Substitutions in a minibinder against Deinococcus excisionase

The target was excisionase from Deinococcus, or possibly one domain of it.

Target sequence: MTASFIATPQDQEQLQQMADGLAQVPTDAPVYLQLPGQADPLQVSPLLASVLRASVRELLDGHVISLVVADQDLSTIEAAKLLGMSRPFLVSRFLETGELPFHKVGSHRRIPLKAVLAFRDERAQRLAIADELTREAQEMGLYDL

Starting binder sequence: MNIKNMSPAEKKLLRALIVNAAFDIRDAFRRMINGEDDPEEGIKKIEKDTKKLILLIKIYIKFVLQ

Backbone model:
Amino acid sequence: MTASFIATPQDQEQLQQMADGLAQVPTDAPVYLQLPGQADPLQVSPLLASVLRASVRELLDGHVISLVVADQDLSTIEAAKLLGMSRPFLVSRFLETGELPFHKVGSHRRIPLKAVLAFRDERAQRLAIADELTREAQEMGLYDL
Amino acid sequence: MNIKNMSPAEKKLLRALIVNAAFDIRDAFRRMINGEDDPEEGIKKIEKDTKKLILLIKIYIKFVLQ
Repeated sequence: MTASFIATPQDQEQLQQMADGLAQVPTDAPVYLQLPGQADPLQVSPLLASVLRASVRELLDGHVISLVVADQDLSTIEAAKLLGMSRPFLVSRFLETGELPFHKVGSHRRIPLKAVLAFRDERAQRLAIADELTREAQEMGLYDL
Repeated sequence: MNIKNMSPAEKKLLRALIVNAAFDIRDAFRRMINGEDDPEEGIKKIEKDTKKLILLIKIYIKFVLQ
């Protein structure tokens, strides 16, 4: 279902060592596991290696990370909370317009978790473009309007 | 994107960014008055987003409407 993790003070030194080691190699470099009782290391899939890199960074920053099964769906309340917006805004601006797909179970709207995460990532990309534009405008001295 | 030489698609994206920023400000206010966000944090967020919105509009005026 869902598991949550937070780094303890005991974890910090080890997590930092992992982060330092991972920073010394390209992000597409293979990662291996050395397991007890096995002579040869096991190669970690590139997908899982990316999860590892992201998790180490977030844990070092003091955040709680959660593992969520990707085939579940969310209520409108849960989706709004994940997206950092109010429920009425989510419904009127994105669900009723068809910009975020949903289905109904009885009278309740359900949004696939995968759809919510993809939508969040798309919004983050658009916000990054806006931030870049405003930064460029400030560097150009665009204050006189 | 290149602010001084935007394609038609980039101009459309800029308009969307402006509209979305305005919606985000309205939602931040709604969350604050509904008690979902702390008022002091809500005001800081609104101020930051308003400054961003104004800059985006100034870009639009200078390089799109010109």

All structures and binding outcomes here were computed from models of the complex, and none was measured.

With the starting binder as the template, Leu14→Tyr and Arg26→Ile lowered predicted affinity. Both sat in the binder's first helix, where Leu14 had only grazed target Leu133 and Arg26 had no stable contact. The variant could not be placed reliably on the target, and such sparse original contacts did not explain the loss.

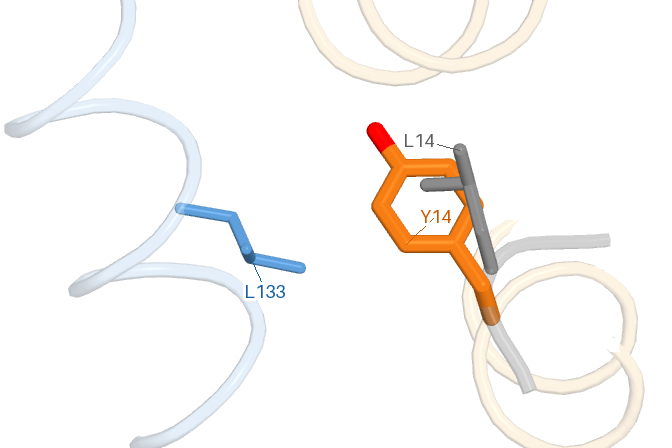
Leu14→Tyr beside target Leu133, with the old side chain in gray, the new one in orange and target residues in blue. Throughout, dashed lines are the polar contacts of just the one model drawn; a bond that most other predictions lack is treated as absent in the text.

For the design with Leu13→Trp and Asp27→Gln, both in the first helix, predicted affinity fell relative to the template. Leu13 had rested against target Ile129. Asp27 had lain against target Met85, Ser86 and Phe89, hydrogen bonding to both the backbone and side chain of Ser86. No dependable complex emerged. A longer, neutral glutamine may have fitted those bonds poorly, or tryptophan may have been too bulky.

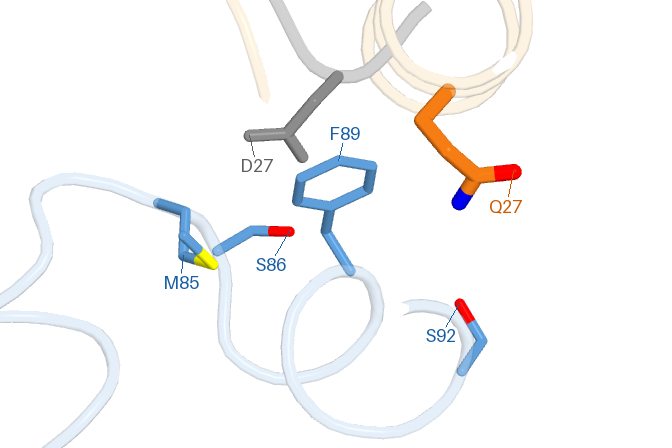
Asp27→Gln with target Met85, Ser86, Phe89 and Ser92.

With Asp27→Ser and Leu56→Tyr, the binder's modelled grip was looser than before. Leu56, in the second helix, had nestled against target Leu133 and Thr134. The new binding arrangement was uncertain, but serine plausibly fell short of target Ser86, and tyrosine may have crowded a site that suited leucine.

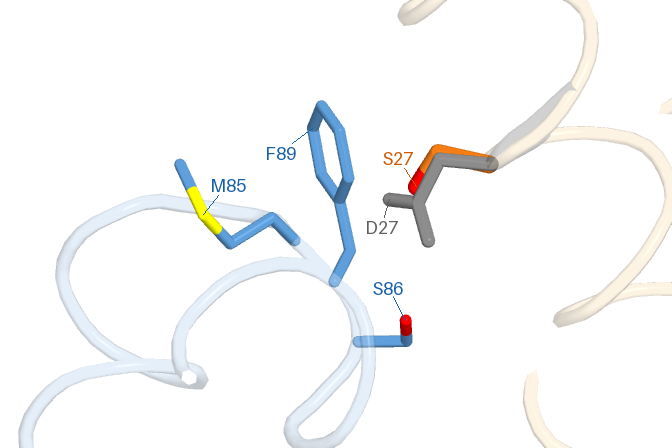
Asp27→Ser, overlaid on the template's pose, with target Met85, Ser86 and Phe89.

The binder was next modified through Phe23→Asp and Glu36→Gln, and its predicted affinity held steady. In the first helix, Asp23 kept the phenylalanine's contacts with target Phe89 and Arg93 and added a salt bridge to that arginine, perhaps making up for the missing ring. Loop residue 36 brushed target Ser86 in either form. Binder Leu13 lost contact with target Ile129 at no evident net cost. The template was retained.

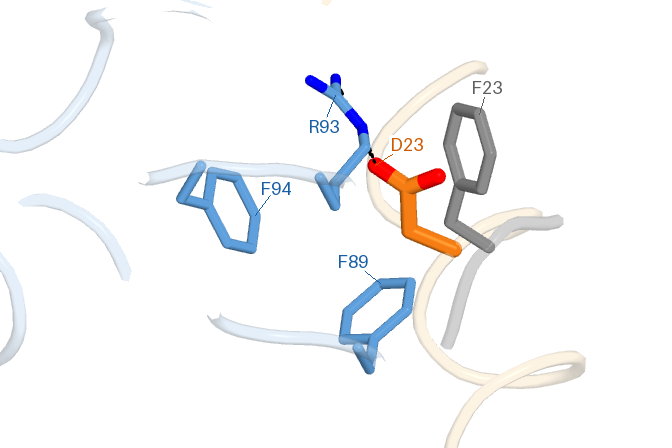
Phe23→Asp with target Phe89, Arg93 and Phe94.

Given Met1→His and Leu55→Asn, the model expected diminished binding. Met1, at the binder's N-terminus, had leaned on target Leu133, and Leu55, in the second helix, on target Thr134 and Gln138. The variant found no well-defined position. Both substitutions put polar groups in place of hydrophobic ones, so either could have weakened the packing.

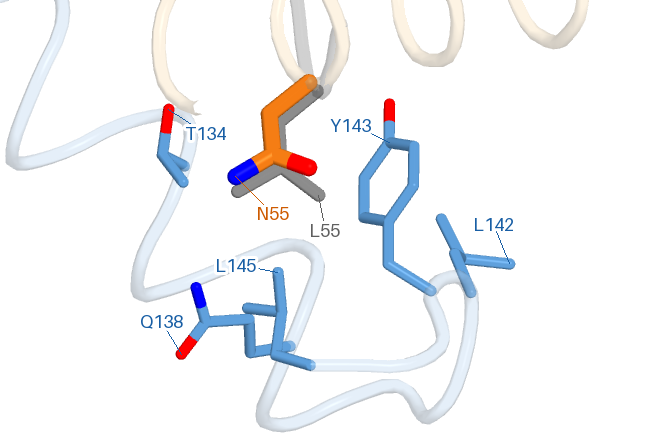
Leu55→Asn with target Thr134, Gln138, Leu142, Tyr143 and Leu145.

Phe23→Tyr and Lys58→Arg followed, with no net effect on predicted binding. Tyrosine preserved the packing against target Phe89 and Arg93. In the second helix, Lys58 had hydrogen bonded to the backbone of target Tyr143 and touched Leu145, whereas Arg58 only skimmed those residues and Leu142. The lysine's contacts therefore seemed dispensable, and the template stayed as it was.

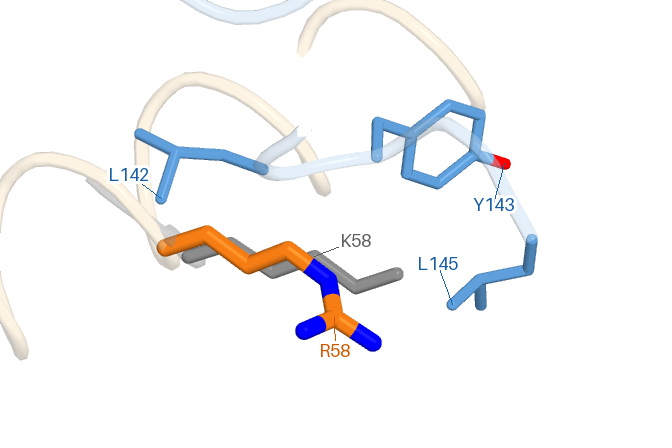
Lys58→Arg with target Leu142, Tyr143 and Leu145.

Against the same baseline, Leu13→Ala and Ala16→Glu lowered predicted affinity. Alanine removed most of the side chain that had met target Ile129. One helical turn along, Ala16 had been in slight contact with target Arg126, so a glutamate there might have offered a salt bridge. With no reliable complex to inspect, neither that bridge nor the cause of the loss could be established.

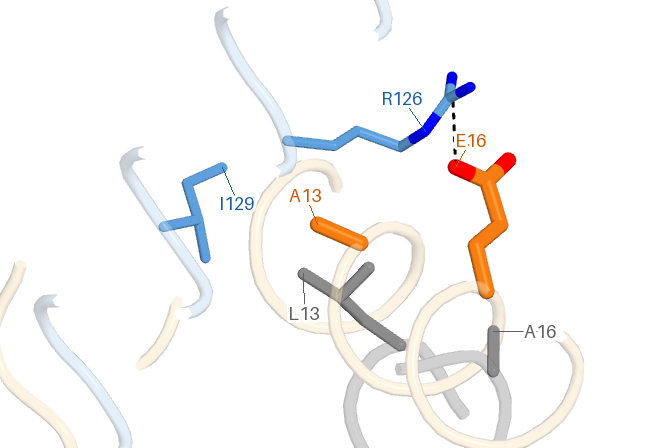
Leu13→Ala and Ala16→Glu with target Arg126 and Ile129.

For the Lys4→Arg and Leu13→Met design, computed affinity fell. Lys4, in the N-terminal loop, had lain against target Met140. The substitutions conserved its charge and the hydrophobic character of the residue facing target Ile129, yet the binder's placement became uncertain. Side-chain shape may have mattered at either site.

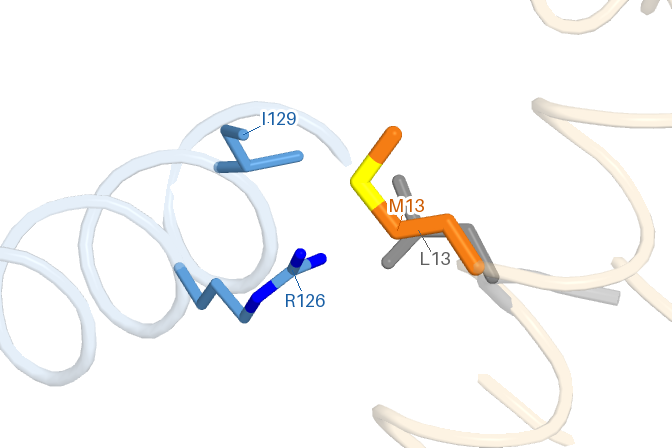
Leu13→Met with target Arg126 and Ile129.

With Ala16→Ser and Asp38→Pro, the predicted grip was tighter than before. Where alanine had scarcely reached target Arg126, serine formed a hydrogen bond, its hydroxyl supplying an acceptor for little added bulk. Residue 38, in the loop between the binder's helices, made no lasting target contact in either form, although proline may have stiffened that loop. Their contributions could not be separated, and both were carried forward in the new template.

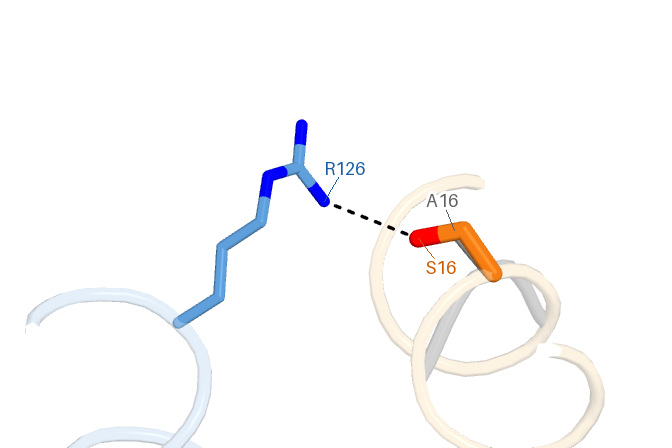
Ala16→Ser with target Arg126.

This template was modified through Asp27→Glu and Lys58→Arg, and its predicted affinity fell. Glu27 kept a hydrogen bond to target Ser86 and contact with Phe89, but lost the Ser86 backbone bond and the packing against Met85 and Ser86. Nearby, binder Arg31 lost its hold on the target's Gly84 backbone and Met85. Arg58 lay against target Tyr143 without the lysine's hydrogen bond, and binder Leu13 gained contact with target Arg126. Since Arg58 had been tolerated earlier, the likelier cause was glutamate's extra length, which seemed to unsettle the fit to the target loop despite the unchanged charge.

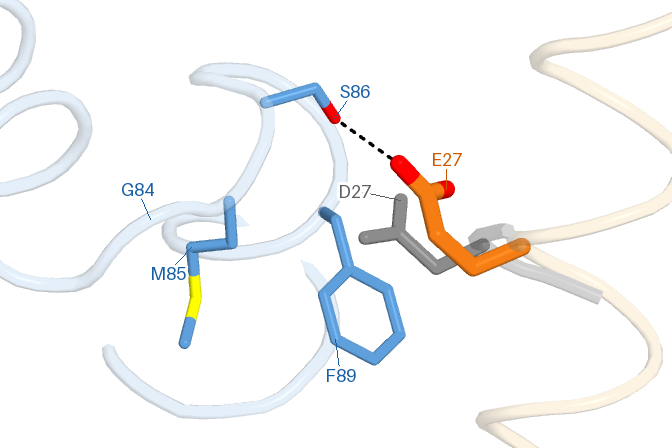
Asp27→Glu with target Gly84, Met85, Ser86 and Phe89.

Given Asp27→Ile and Glu36→Leu, the model expected greatly diminished binding. It produced no trustworthy complex. Isoleucine's side chain could not accept the hydrogen bonds that aspartate had made with target Ser86. That seemed a likelier cause than the change at Glu36, which had only brushed the same serine, though neither was tested alone.

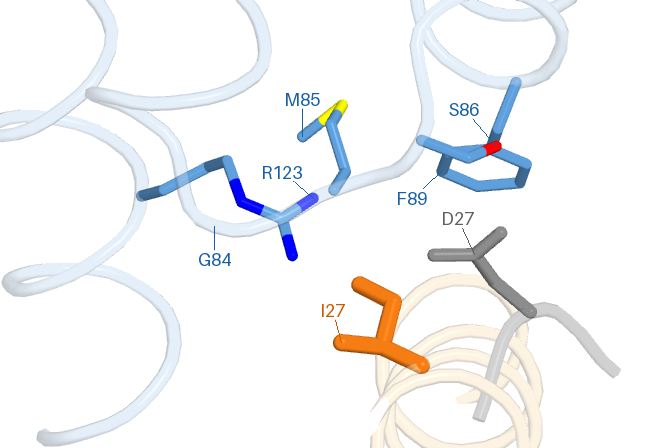
Asp27→Ile with target Gly84, Met85, Ser86, Phe89 and Arg123.

The binder was then changed by Leu13→Ile and Asp27→Glu, and severe impairment of binding was predicted. No clear binding position remained. Glu27 had already appeared in a weaker design, and isoleucine, which branches closer to the backbone than leucine, may have added a poor fit in the helix facing target Ile129.

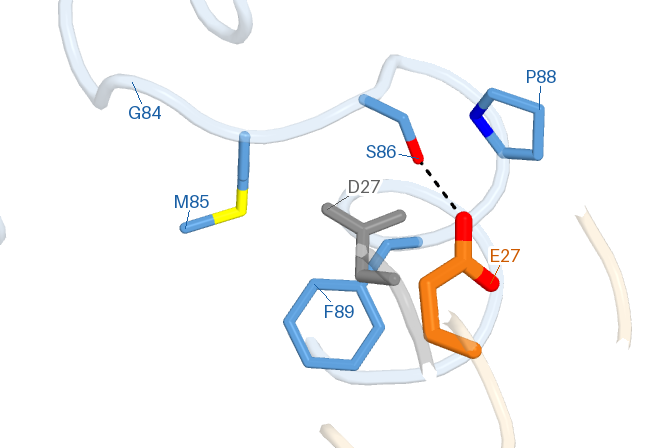
Asp27→Glu with target Gly84, Met85, Ser86, Pro88 and Phe89.

Relative to the template, Asn20→Asp and Lys52→Arg raised predicted affinity. In the first helix, residue 20 exchanged a hydrogen bond with target Arg93 for a salt bridge with target Arg126, already the partner of binder Ser16. In the second, Arg52 kept the lysine's salt bridge to target Asp131 while its packing moved from Thr134 to Leu127. Elsewhere, binder Ile3 shifted from target Leu133 to Met140, binder Arg31 settled against target Gly84, and binder Lys58 left target Leu145. Better charge pairing plausibly contributed, and both substitutions entered the template.

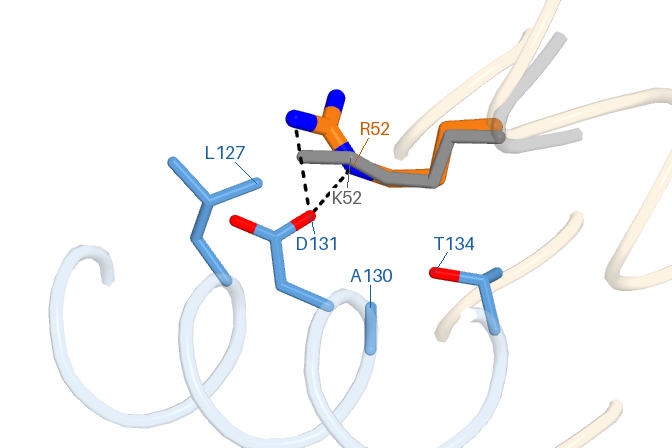
Lys52→Arg with target Leu127, Ala130, Asp131 and Thr134.

For the Glu10→Gln and Lys58→Asn design, predicted affinity rose. Lys58 by then made only glancing contact with target Leu142 and Tyr143, whereas the shorter asparagine hydrogen bonded to the Leu142 backbone. A compact amide may have suited the exposed backbone of this target tail. Binder Arg52 also gained contact with target Thr134. Residue 10, in the first helix, stayed clear of the target, though removing its charge could have acted indirectly. The template took on both substitutions.

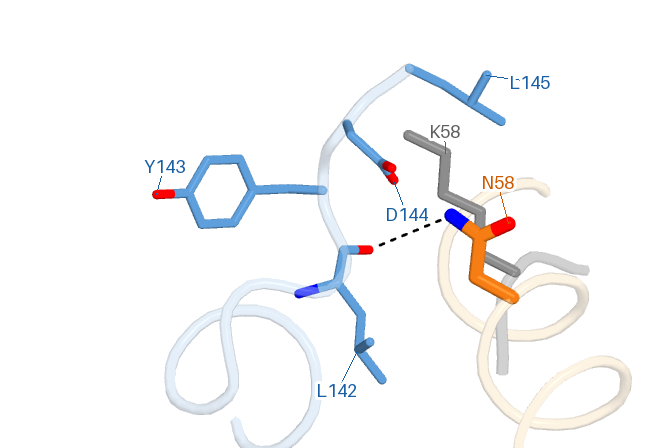
Lys58→Asn with target Leu142, Tyr143, Asp144 and Leu145.

With Arg26→Glu and Ile59→Leu, the modelled grip was far looser than before. Glu26 gave up the arginine's faint contact with target Phe89, while Leu59, in the second helix, met target Leu133 and Ala137 as isoleucine had. Binder Arg52 lost target Leu127, but new hydrogen bonds appeared, including one from binder Lys51 to target Gln138 and a backbone bond between binder Ser16 and target Arg126. These modest changes did not account for so large a drop.

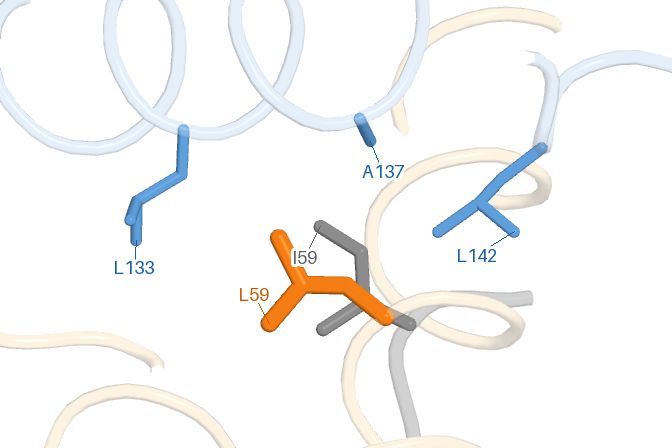
Ile59→Leu with target Leu133, Ala137 and Leu142.

The binder was modified through Ile3→Leu and Lys45→Arg, and its computed affinity held steady. Ile3, in the N-terminal loop, had rested on target Met140, whereas leucine only skirted Leu133, Glu136 and Met140. Arg45, in the second helix, just reached target Gly84, where lysine had made no regular contact. Both sites appeared peripheral, and neither substitution was kept.

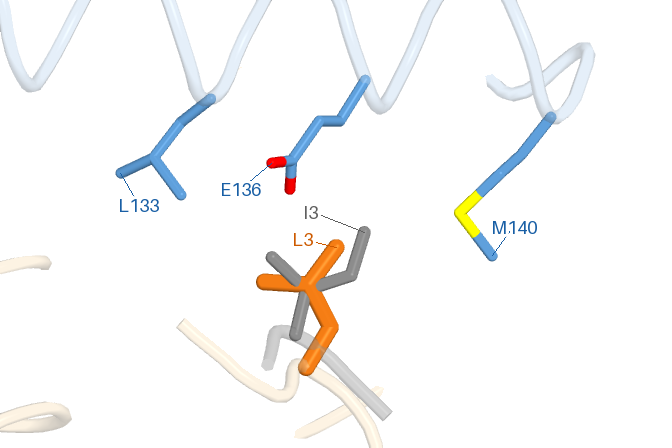
Ile3→Leu with target Leu133, Glu136 and Met140.

Given Arg31→Met and Glu41→Ser, the model expected essentially unaltered binding. In the first helix, Met31 lost the arginine's hydrogen bond to the target's Gly84 backbone but lay against Gly84, Met85 and Ser86, suggesting that a long side chain could serve there without a charge. Binder Asp27 lost contact with target Met85, and residue 41, in the second helix, remained away from the target. The template was unchanged.

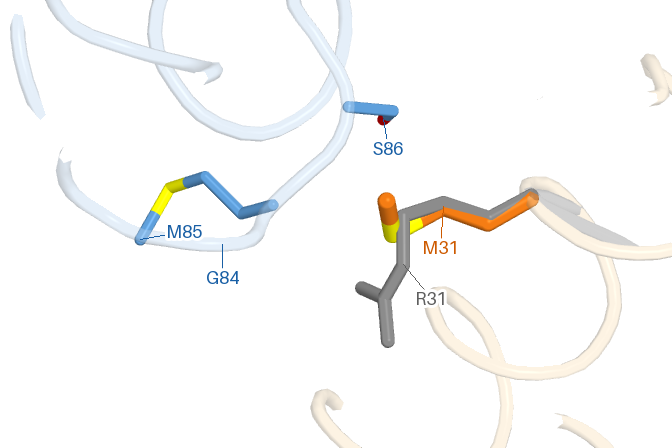
Arg31→Met with target Gly84, Met85 and Ser86.

The first helix was changed by Leu17→Tyr and Phe23→His, and impaired binding was predicted. Tyr17 added target Ile129 and Leu133 to the leucine's contacts with Arg126 and Ala130, while His23 kept target Phe89 but lost Arg93. Binder Leu13 and Arg52 parted from target Ile129 and Thr134, respectively, and binder Lys51, Ile54 and Leu55 gained contacts at the target's tail. The bulky tyrosine may have shifted the binder, or histidine may have been a poor neighbor for the target arginine. The wider contact at position 17 brought no net benefit.

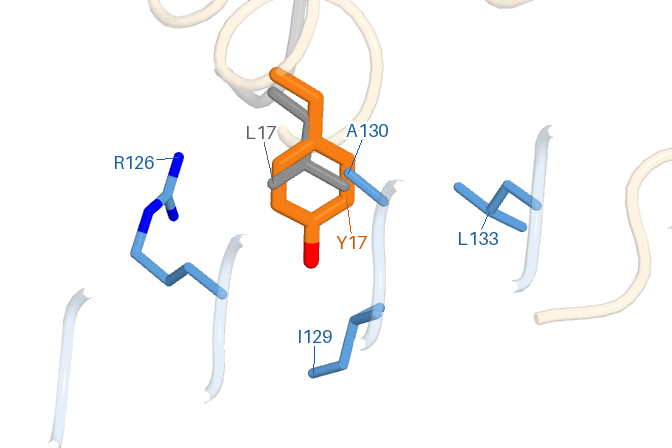
Leu17→Tyr with target Arg126, Ile129, Ala130 and Leu133.

With the template as the baseline, Asp24→Glu and Leu56→Ala sharply lowered predicted affinity. Asp24, in the first helix, had formed a salt bridge with target Arg123, and Leu56 had filled the space beside target Leu133 and Thr134. The complex could no longer be modelled with confidence. A longer acid may have misaligned the bridge, or alanine may have left a gap. Together with the earlier tyrosine design, this hinted that position 56 needed a side chain of about leucine's size.

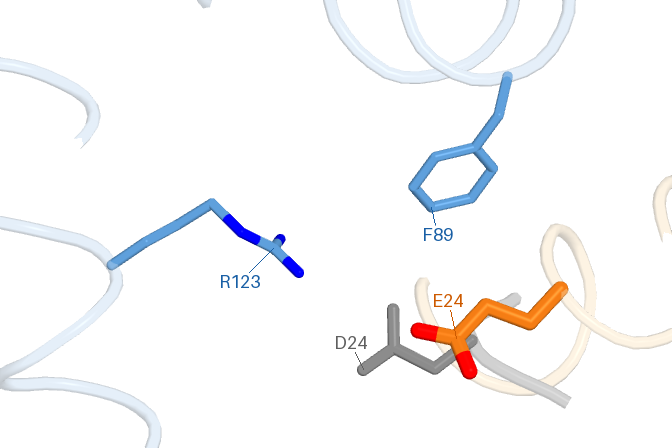
Asp24→Glu with target Phe89 and Arg123.

The best design overall carried Glu10→Gln, Ala16→Ser, Asn20→Asp, Asp38→Pro, Lys52→Arg and Lys58→Asn. Its interface was modelled with confidence, and it was predicted to bind far better than the starting binder.

Final binder sequence: MNIKNMSPAQKKLLRSLIVDAAFDIRDAFRRMINGEDPPEEGIKKIEKDTKRLILLINIYIKFVLQ

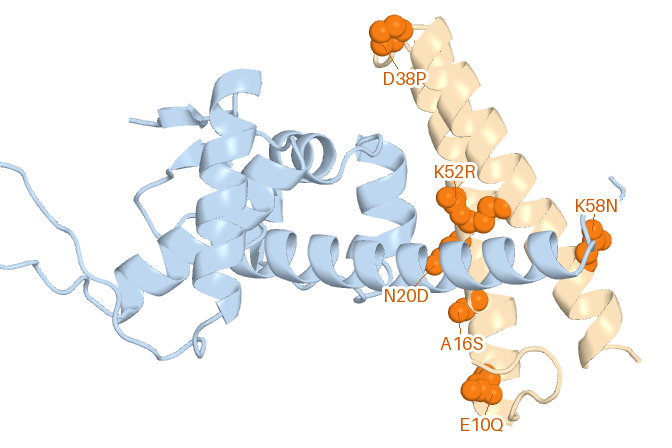
The whole final complex, with the target in pale blue, the binder in pale orange and the side chains that differ from the start as orange spheres.

Since substitutions came in pairs, the preferences of individual positions remained inferences. Along the binder's first helix, the predictions favored short polar and acidic side chains: Ser16 and Asp20 for target Arg126, Asp24 for target Arg123, and Asp27 for target Ser86 and its backbone. Along the second, they favored Arg52 opposite target Asp131 and Asn58 beside the backbone of target Leu142. They also favored keeping the medium-sized hydrophobic residues Leu13, Leu17, Leu55, Leu56 and Ile59 against the target helix running from Arg126 to Gln138. There was some latitude at binder positions 3, 23 and 31.

The predictions argued most consistently against replacing binder Asp27 or Leu13, since every design that did so fared worse, even with close chemical relatives. Lengthening Asp24, resizing Leu56, enlarging Leu17, making Leu55 polar and removing Arg26 also appeared only in weaker designs. Overall, the models favored a binder with matched charges and compact hydrogen-bonding groups around closely fitted aliphatic side chains.